Redesigning a minibinder against a Bacteroidota DUF5655 protein

The binder covers a surface made largely of loops, with a few strands and a small part of a helix, where basic side chains lie among aromatic and aliphatic ones. The target is a DUF5655 domain-containing protein from Bacteroidota, possibly just one domain of it, and the binder has 93 residues. Every structure and binding outcome here comes from computation rather than experiment.

Target sequence: MWICPLCNHSFSRENQYHSCNDRTLESFLERRKPEIAELFYYFIDQYKQIGDFEVHPAKTQIGFGAKIRFGYIPRVGKEFIDVALTLPRKYEDNLCFHRIGEVPGIEIYQHYLRLMHKDDINDEVKKYMKLALDYGNKEFNDW

Starting binder: DDERYLYVFVQAFDADGDLLDQVFVTVKVSKKDVDIGDDDAEELLDLAFKVDGDTVIVTVNGQTVTLSDNGDYDTIYVYDSDGNRIRIPVYLV

The two are predicted to dock like this:
């Protein structure tokens, strides 16, 4: 872990290339309902129990990175949080992803979860969270 | 003024072909406004978007592609100042 001395954001590599900003998780959630902010922080806490990664606040999304980025939060709605997990396979034998997005021309698939309650972060979802983190660490092995 | 959405995926590879990092970016564009969802992608790649009728014009470091129909995609390849190869699939939603 390296902390940029200019912006104080954390990264996995020393002097990792980035655009400095002063965004925070707090500013990203500023106008959201307390229940949704609580769900957001609960999700981050649950993911941190699975393994180490860095959180990258951006203009309209929150990124997750290990050796490479492996997921992001594209949207926080009034009653939900959307999460995308980046995986090199399609995982269609489940009911937890409401959408799987393809990147044309490469074998990368964005698996979208819609979280409305803490209980939506169940054992099956955590399995995919782990797989995405393994991919982010270049350790994916579920071929 | 109709809003169009793009997904932009940015991958950086070193000289050995190893993936250094990647970011998936949602972009909202109309005739008047552009909202690029990730600051690194916007600043580091000089990303620009323009709407001309039914066509979205995507510019990355002076190179352009055009997308008109939902589901259209193309891929831009550029090199950064360190010689890393940047692969950028662009997809019109």
């Amino acid at each position: 872990m390296w902390i940029c001395p200019l912006c104080n954001h954390s990264f996995s590599r020393e002097n990792q290339y980035h655009s400095c900003n002063d965004r925070t998780l707090e500013s990203f959630l500023e106008r959201r309902k307390p229940e949704i902010a609580e769900l957001f922080y609960y999700f981050i806490d649950q993911y941190k129990q699975i393994g180490d990664f860095e959180v990258h606040p951006a203009k309209t999304q929150i990124g997750f990175g290990a050796k490479i980025r492996f997921g992001y939060i594209p949207r926080v709605g009034k009653e939900f949080i959307d999460v995308a997990l980046t995986l090199p396979r399609k995982y269609e034998d489940n009911l937890c992803f409401h959408r799987i997005g393809e990147v044309p021309g490469i074998e990368i698939y964005q698996h979208y979860l819609r979280l409305m309650h803490k209980d939506d972060i169940n054992d099956e979802v955590k399995k995919y969270m782990k797989l995405a983190l393994d991919y982010g660490n270049k350790e994916f092995n579920d071929w | 003024d109709d809003e169009r959405y793009l997904y932009v995926f940015v991958q950086a590879f070193d000289a050995d072909g190893d993936l250094l990092d990647q970011v998936f970016v949602t972009v909202k564009v109309s005739k008047k406004d552009v909202d690029i969802g990730d600051d690194d992608a916007e600043e580091l790649l000089d990303l620009a978007f323009k709407v001309d009728g039914d066509t979205v014009i995507v510019t990355v470091n002076g190179q352009t592609v055009t997308l008109s129909d939902n589901g259209d995609y193309d891929t831009i390849y550029v090199y950064d100042s360190d010689g890393n190869r940047i692969r950028i699939p662009v997809y019109l939603v």

Each round mutates the parent sequence, meaning the best design so far, and only an improvement replaces it. Mutated residues are always the binder's, and their contact partners the target's.

Round 1. F24L and A41L come first. F24, on strand 2, rests against target Y72 and Q110 and hydrogen-bonds to Q61 through its backbone; loop residue A41 has no lasting contact. Against the parent sequence, the variant is predicted to lose on affinity. L24 keeps those partners and adds a backbone bond to Y72, while L41 finds none. Leucine may fill the site less well, though the contacts show no clear cause.

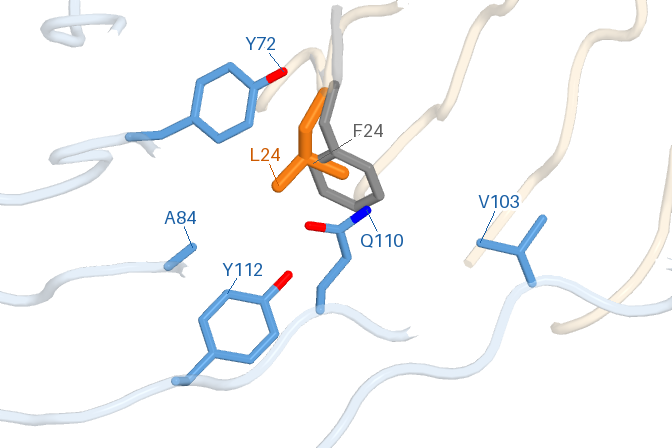
F24L beside target Y72, V103, Q110 and Y112, with the old side chain gray, the new one orange and target residues blue. Dashes in these pictures mark polar contacts in a single prediction; the discussion ignores those that don't recur across predictions.

Round 2. T26D changes a strand 2 residue that grazes target Q61 and Y72, and E43D shortens a loop residue hydrogen-bonded to S19. In the prediction, the binder performs like its parent. D26 forms a salt bridge with R99 and a hydrogen bond with Y112, while D43 stays against S19 without bonding to it. Gain and loss may cancel.

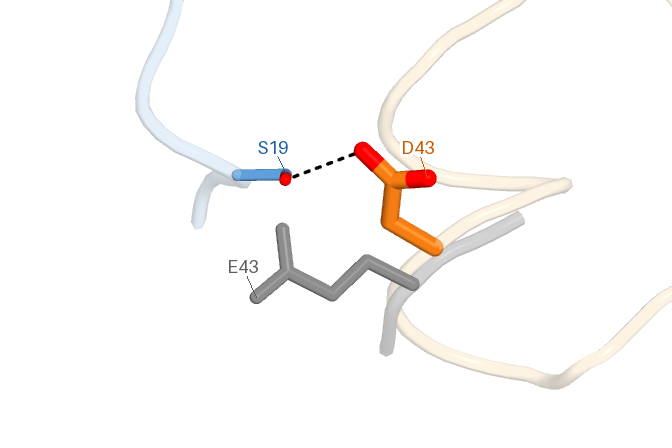
E43D next to target S19.

Round 3. E43D, at the target S19 contact, is paired with P89V on strand 7, where proline lies against V103 and I106. Carrying both, the binder is expected to bind better, and it becomes the parent. D43 now bonds to S19 and, through its backbone, to Y17; V89 keeps only V103. A better-seated loop could explain this, but E43D brings no net gain in round 2, so valine may matter too.

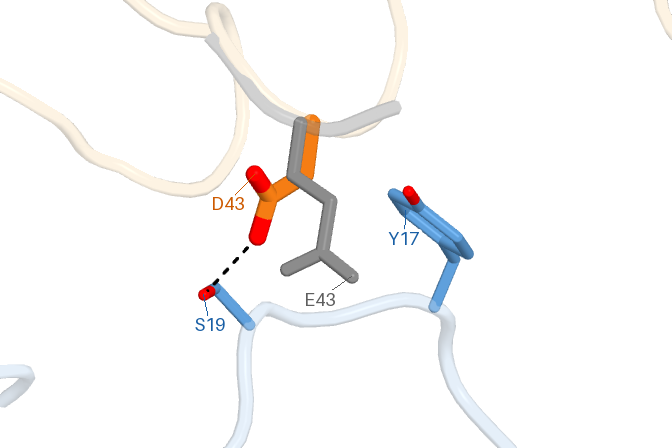
E43D with target Y17 and S19.

Round 4. D40E lengthens a loop acid that touches target H18, bonds to the S19 backbone and pairs with R69. Y73F removes a hydroxyl from a strand 6 ring lying on P104. The variant ties with the parent on computed affinity. E40 loses the S19 bond but keeps the salt bridge, and F73 still meets P104, so the main chemistry seems preserved.

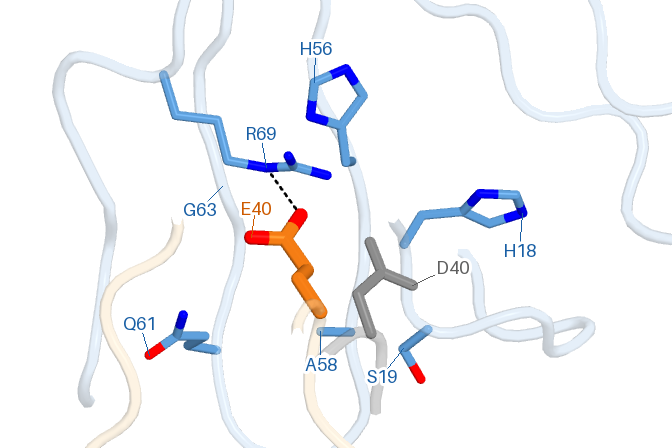
D40E among target H18, S19, Q61 and R69.

Round 5. D43Y replaces the aspartate bonded to target Y17 and S19, and Y73D replaces the ring on P104. As modelled, the binder performs about as well as its parent. Y43 trades hydrogen bonds for packing against Y17 and H18, and D73 still touches P104. Both positions appear tolerant, unless their effects offset each other.

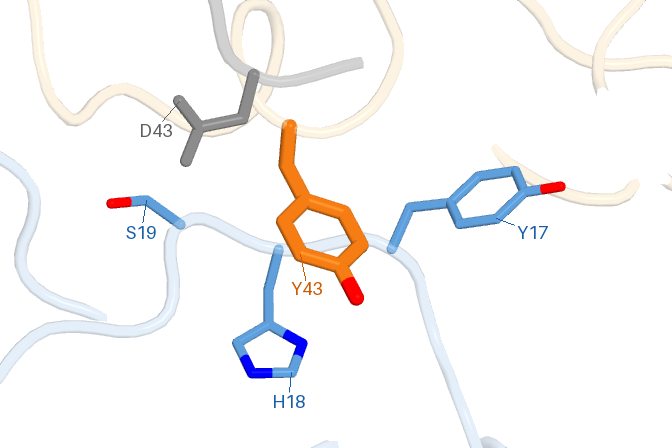
D43Y beside target Y17, H18 and S19.

Round 6. The mutations are L19F, Q22T, V23A and R87Y. L19 contacts target I68 and K138, Q22 hydrogen-bonds to Y135 and the R69 backbone, V23 leans on R69, and R87 brushes I106. With these four, the binder is predicted to bind far worse. No reliable pose emerges, so there are no new contacts to read. Disturbing three close neighbors around strand 2 is a plausible cause.

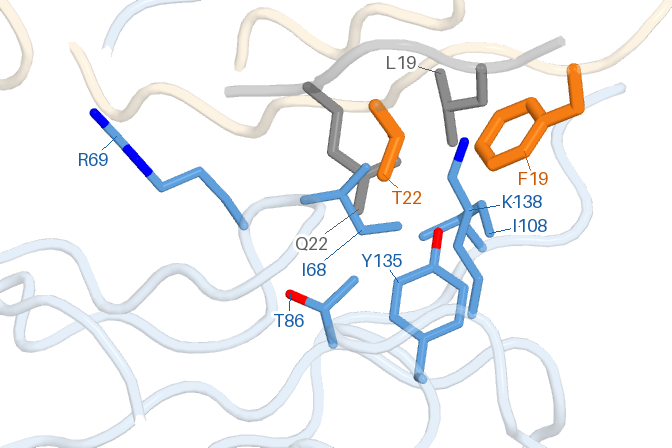
Q22T and L19F with target I68, R69, Y135 and K138.

Round 7. L20S and Q22A shrink two strand 2 residues. The L20 backbone bonds to target R13, and Q22 links R69 and Y135. Against the parent, the variant loses heavily on predicted affinity. The binder shifts, leaving S20 and A22 only glancing contact with R13 and R69. Alanine cannot make glutamine's side-chain hydrogen bonds, which probably contributes.

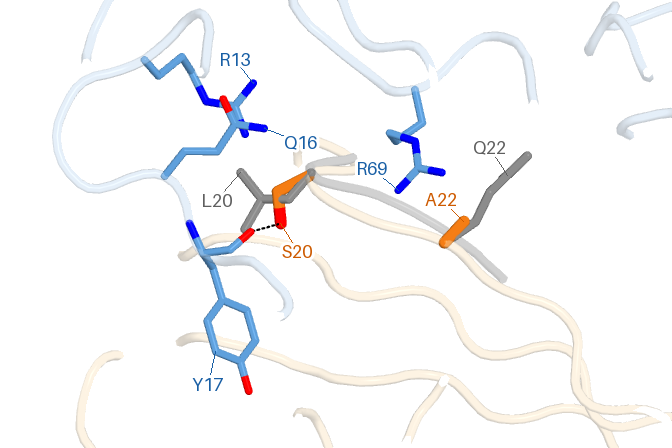
Q22A and L20S near target R13, Q16, Y17 and R69, with the old binder laid onto the new pose.

Round 8. T26D, K28E, A41L and E42Y arrive together. T26 skims target Q61 and P74, and the other three have no stable partner. The binder is predicted to outperform its parent, and all four carry forward. D26 forms salt bridges with R75 and R99, Y42 settles against Y17, L41 grazes H18 and S19, and E28 stays free. Charge pairing and aromatic packing are likely contributors, though neither is isolated.

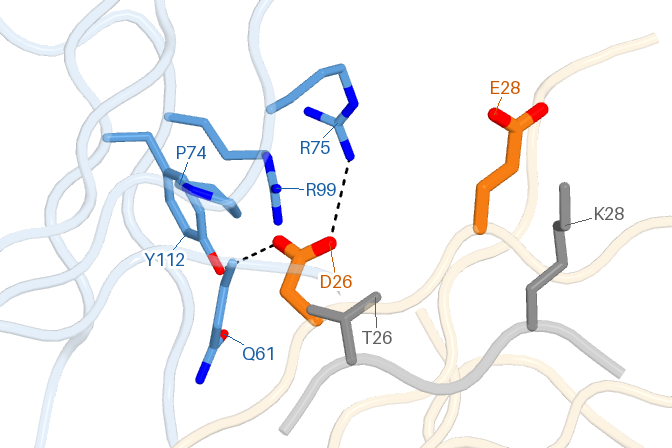
T26D and K28E with target Q61, P74, R75, R99 and Y112.

Round 9. The mutations are L20I, F24V, Y42N and N84K. In this parent, L20, Y42 and N84 all contact target Y17, while F24 sits against Y72 and Q110. So altered, the binder is expected to bind worse. The pose moves and all three of those positions let go of Y17, although V24 keeps its partners. Loosening the cluster around Y17 may be the cost.

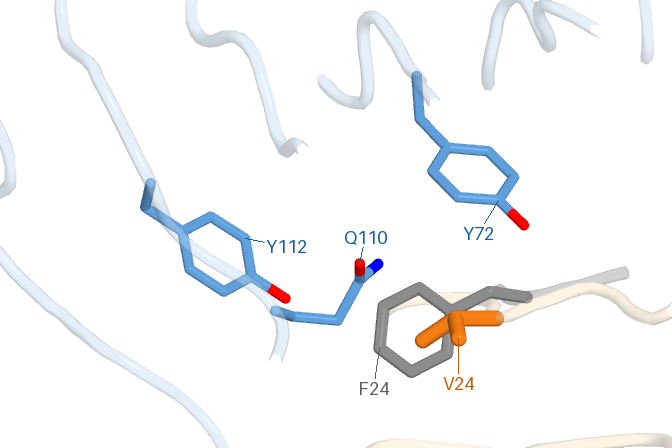
F24V beside target Y72, Q110 and Y112.

Round 10. L41I alters a loop residue that just reaches target H18 and S19, and R87A removes a strand 7 side chain resting on I106. The variant matches the parent on modelled affinity. I41 gains a backbone hydrogen bond with S19, and A87 loses contact. Both positions are probably peripheral.

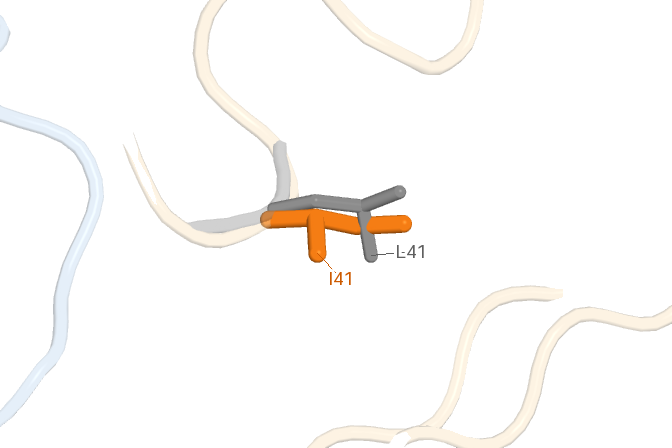
L41I, with no target residue close enough to be drawn.

Round 11. L19G, L20Q, V23P and F24M change the stretch that contacts target I68, K138, R13, Y17, R69, Y72 and Q110. By computation, the binder greatly underperforms its parent. It cannot be placed on the target with any certainty. Glycine adds flexibility and proline removes a backbone hydrogen-bond donor, so strand 2 may be disrupted.

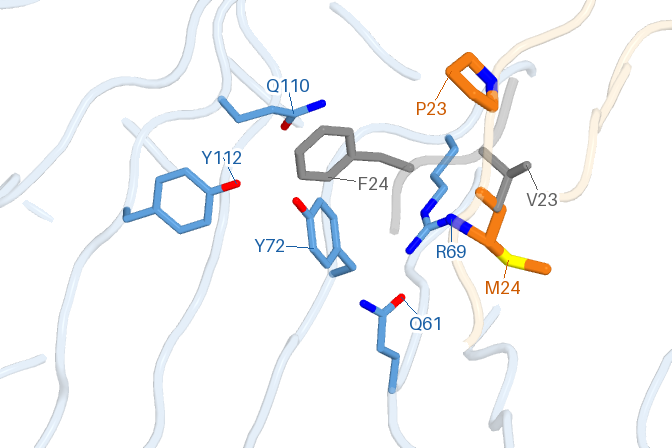
F24M and V23P with target Q61, R69, Y72, Q110 and Y112.

Round 12. D21Y and D26P replace two strand 2 acids, the first paired with target R69 and the second with R75 and R99. Carrying them, the binder is predicted to bind much worse. In a shifted pose, Y21 still hydrogen-bonds to R69 and P26 touches Q61, but those salt bridges are gone. Neutral contacts seem a poor substitute beside these arginines.

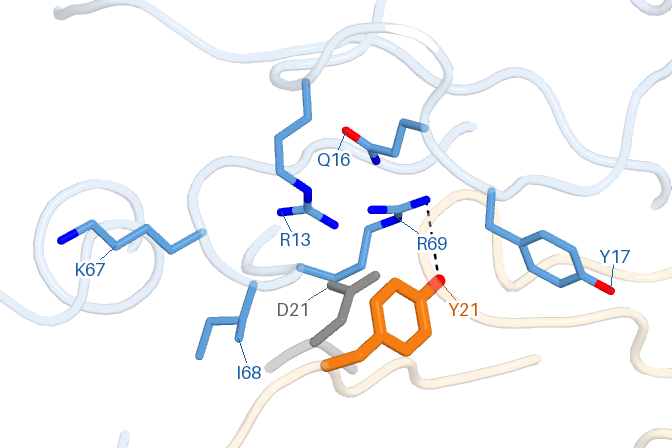
D21Y among target R13, Q16, Y17 and R69.

Round 13. The mutations are Q22K, D40E, D43P and N84D. Q22 bonds to target R69 and Y135, D40 now to K59 and T60, D43 to H18 and C20, and N84 to Y17. The variant falls far behind the parent on predicted affinity. The binder moves, K22 loses the Y135 hydrogen bond, P43 loses C20, and E40 and D84 disengage. D40E is tolerated in round 4, albeit with different contacts, so the other mutations or their combination may be responsible.

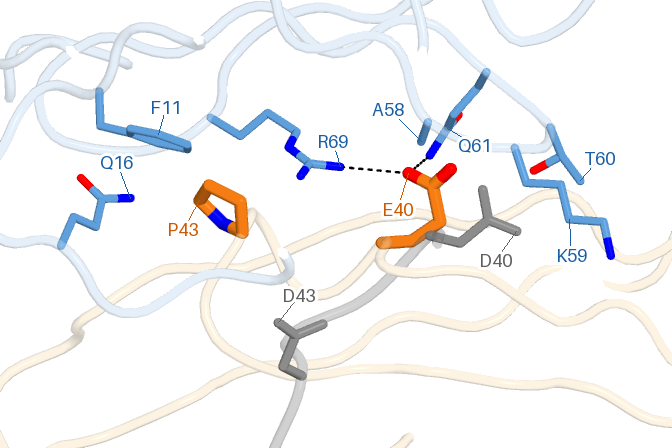
D40E and D43P with target Q16, K59, T60, Q61 and R69.

Round 14. Y5F, Q11W, Q22R and D38Y follow. Y5, Q11 and D38 only brush target R75, I106 and K59, respectively, while Q22 holds R69 and Y135. As modelled, the binder severely underperforms its parent. F5 meets R99, W11 meets I106, and Y38 grazes S19. R22 lies against I68, I108 and Y135 without glutamine's hydrogen bonds, suggesting that extra packing cannot replace them.

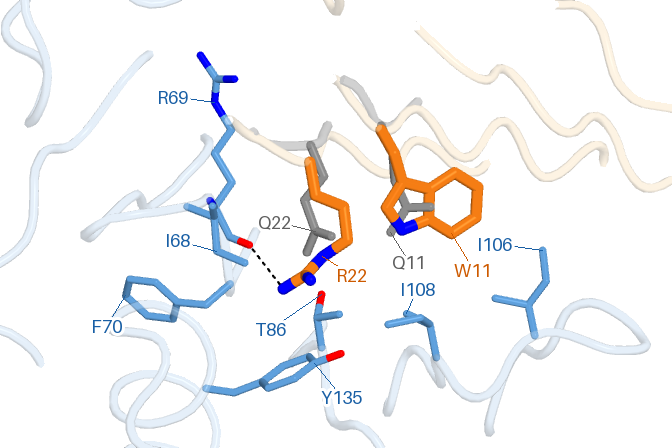
Q22R and Q11W with target I68, R69, I106, I108 and Y135.

Round 15. L20I and F24M change the strand 2 residues facing target R13 and Y17, and Y72 and Q110, respectively. With this pair, the binder is expected to bind better, and it becomes the parent. I20 keeps its partners, M24 keeps the packing but drops the backbone bond to Q61, and binder D26 gains a hydrogen bond to Y72. Flexible methionine may fit better than branched leucine or valine, but I20 could equally contribute. Both mutations also appear in losing variants, where their companions may have masked a benefit.

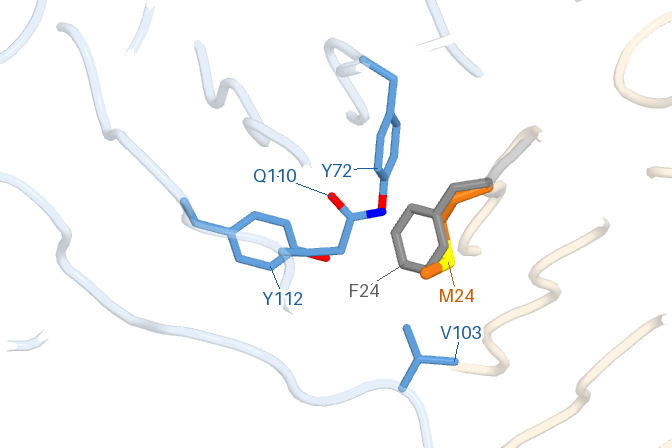
F24M beside target Y72, V103, Q110 and Y112.

Round 16. D21Q neutralizes the aspartate paired with target R69, and L41Y enlarges a residue skimming H18 and S19. Against the parent, the variant loses by a wide margin on computed affinity. The pose shifts, Q21 keeps only a bond to the R69 backbone, and Y41 grazes A58 and R69. The missing salt bridge is a likely cause.

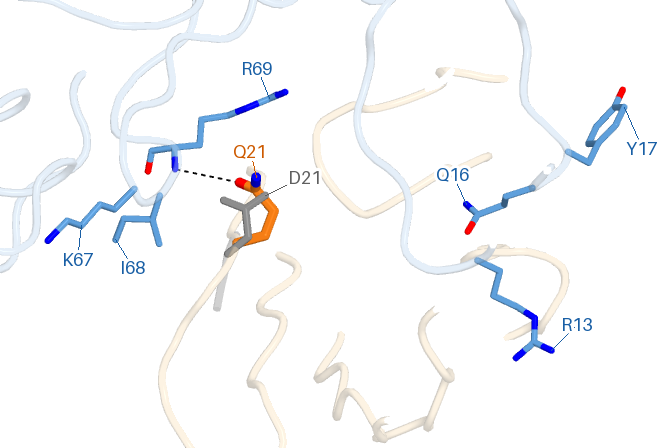
D21Q among target R13, Q16, Y17 and R69.

Round 17. The mutations are Q11D, D21E, D39G and D40N. Q11 lightly touches target I106 and I108, D21 pairs with R69, D39 pairs with R23 and bonds to K59, and D40 bonds to K59 and T60. The binder is predicted to perform far below its parent. E21 retains the salt bridge in a displaced pose, but D11 and G39 make no lasting contact and N40 only brushes Q61. Losing the acidic loop's hold may matter, as may the extra length at position 21.

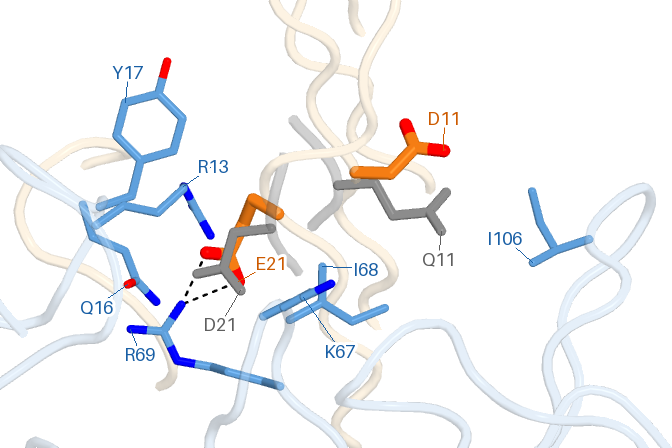
D21E and Q11D with target R13, Y17, R69 and I106.

The best design is the one from round 15, carrying L20I, F24M, T26D, K28E, A41L, E42Y, E43D and P89V. It is predicted to bind far better than the starting binder, with a confidently modelled interface.

Final binder: DDERYLYVFVQAFDADGDLIDQVMVDVEVSKKDVDIGDDDLYDLLDLAFKVDGDTVIVTVNGQTVTLSDNGDYDTIYVYDSDGNRIRIVVYLV

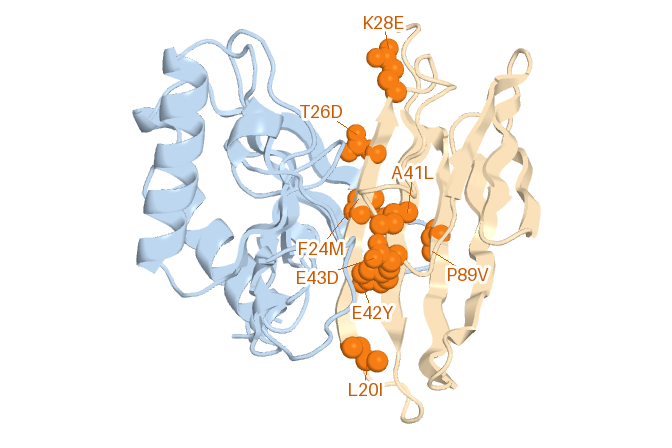
The final complex, with the target pale blue, the binder pale orange and side chains that differ from the start shown as orange spheres.

The predictions favor a binder anchored by strand 2, with aspartate at 21 for target R69 and glutamine at 22 for Y135 and the R69 backbone. Every variant that changes either fares far worse, though always alongside other mutations. Around them, the favored side chains are hydrophobic: binder L19 against target I68, I20 against Y17, V23 against R69, and M24 against Y72 and Q110.

The basic target residues appear to want acids, with binder D26 near R75 and D39 and D40 near R23, K59 and T60. Target Y17 is best surrounded by packing from binder Y42 and hydrogen bonds from D80 and N84, while the V103, P104 and I106 patch takes nonpolar or aromatic residues such as binder F9, V89 and Y91. Binder positions 43, 73 and 87 look more forgiving. The predictions argue against proline or glycine in and beside strand 2, against stripping away the interface acids, and against trading the hydrogen bonds of Q22 for bulk.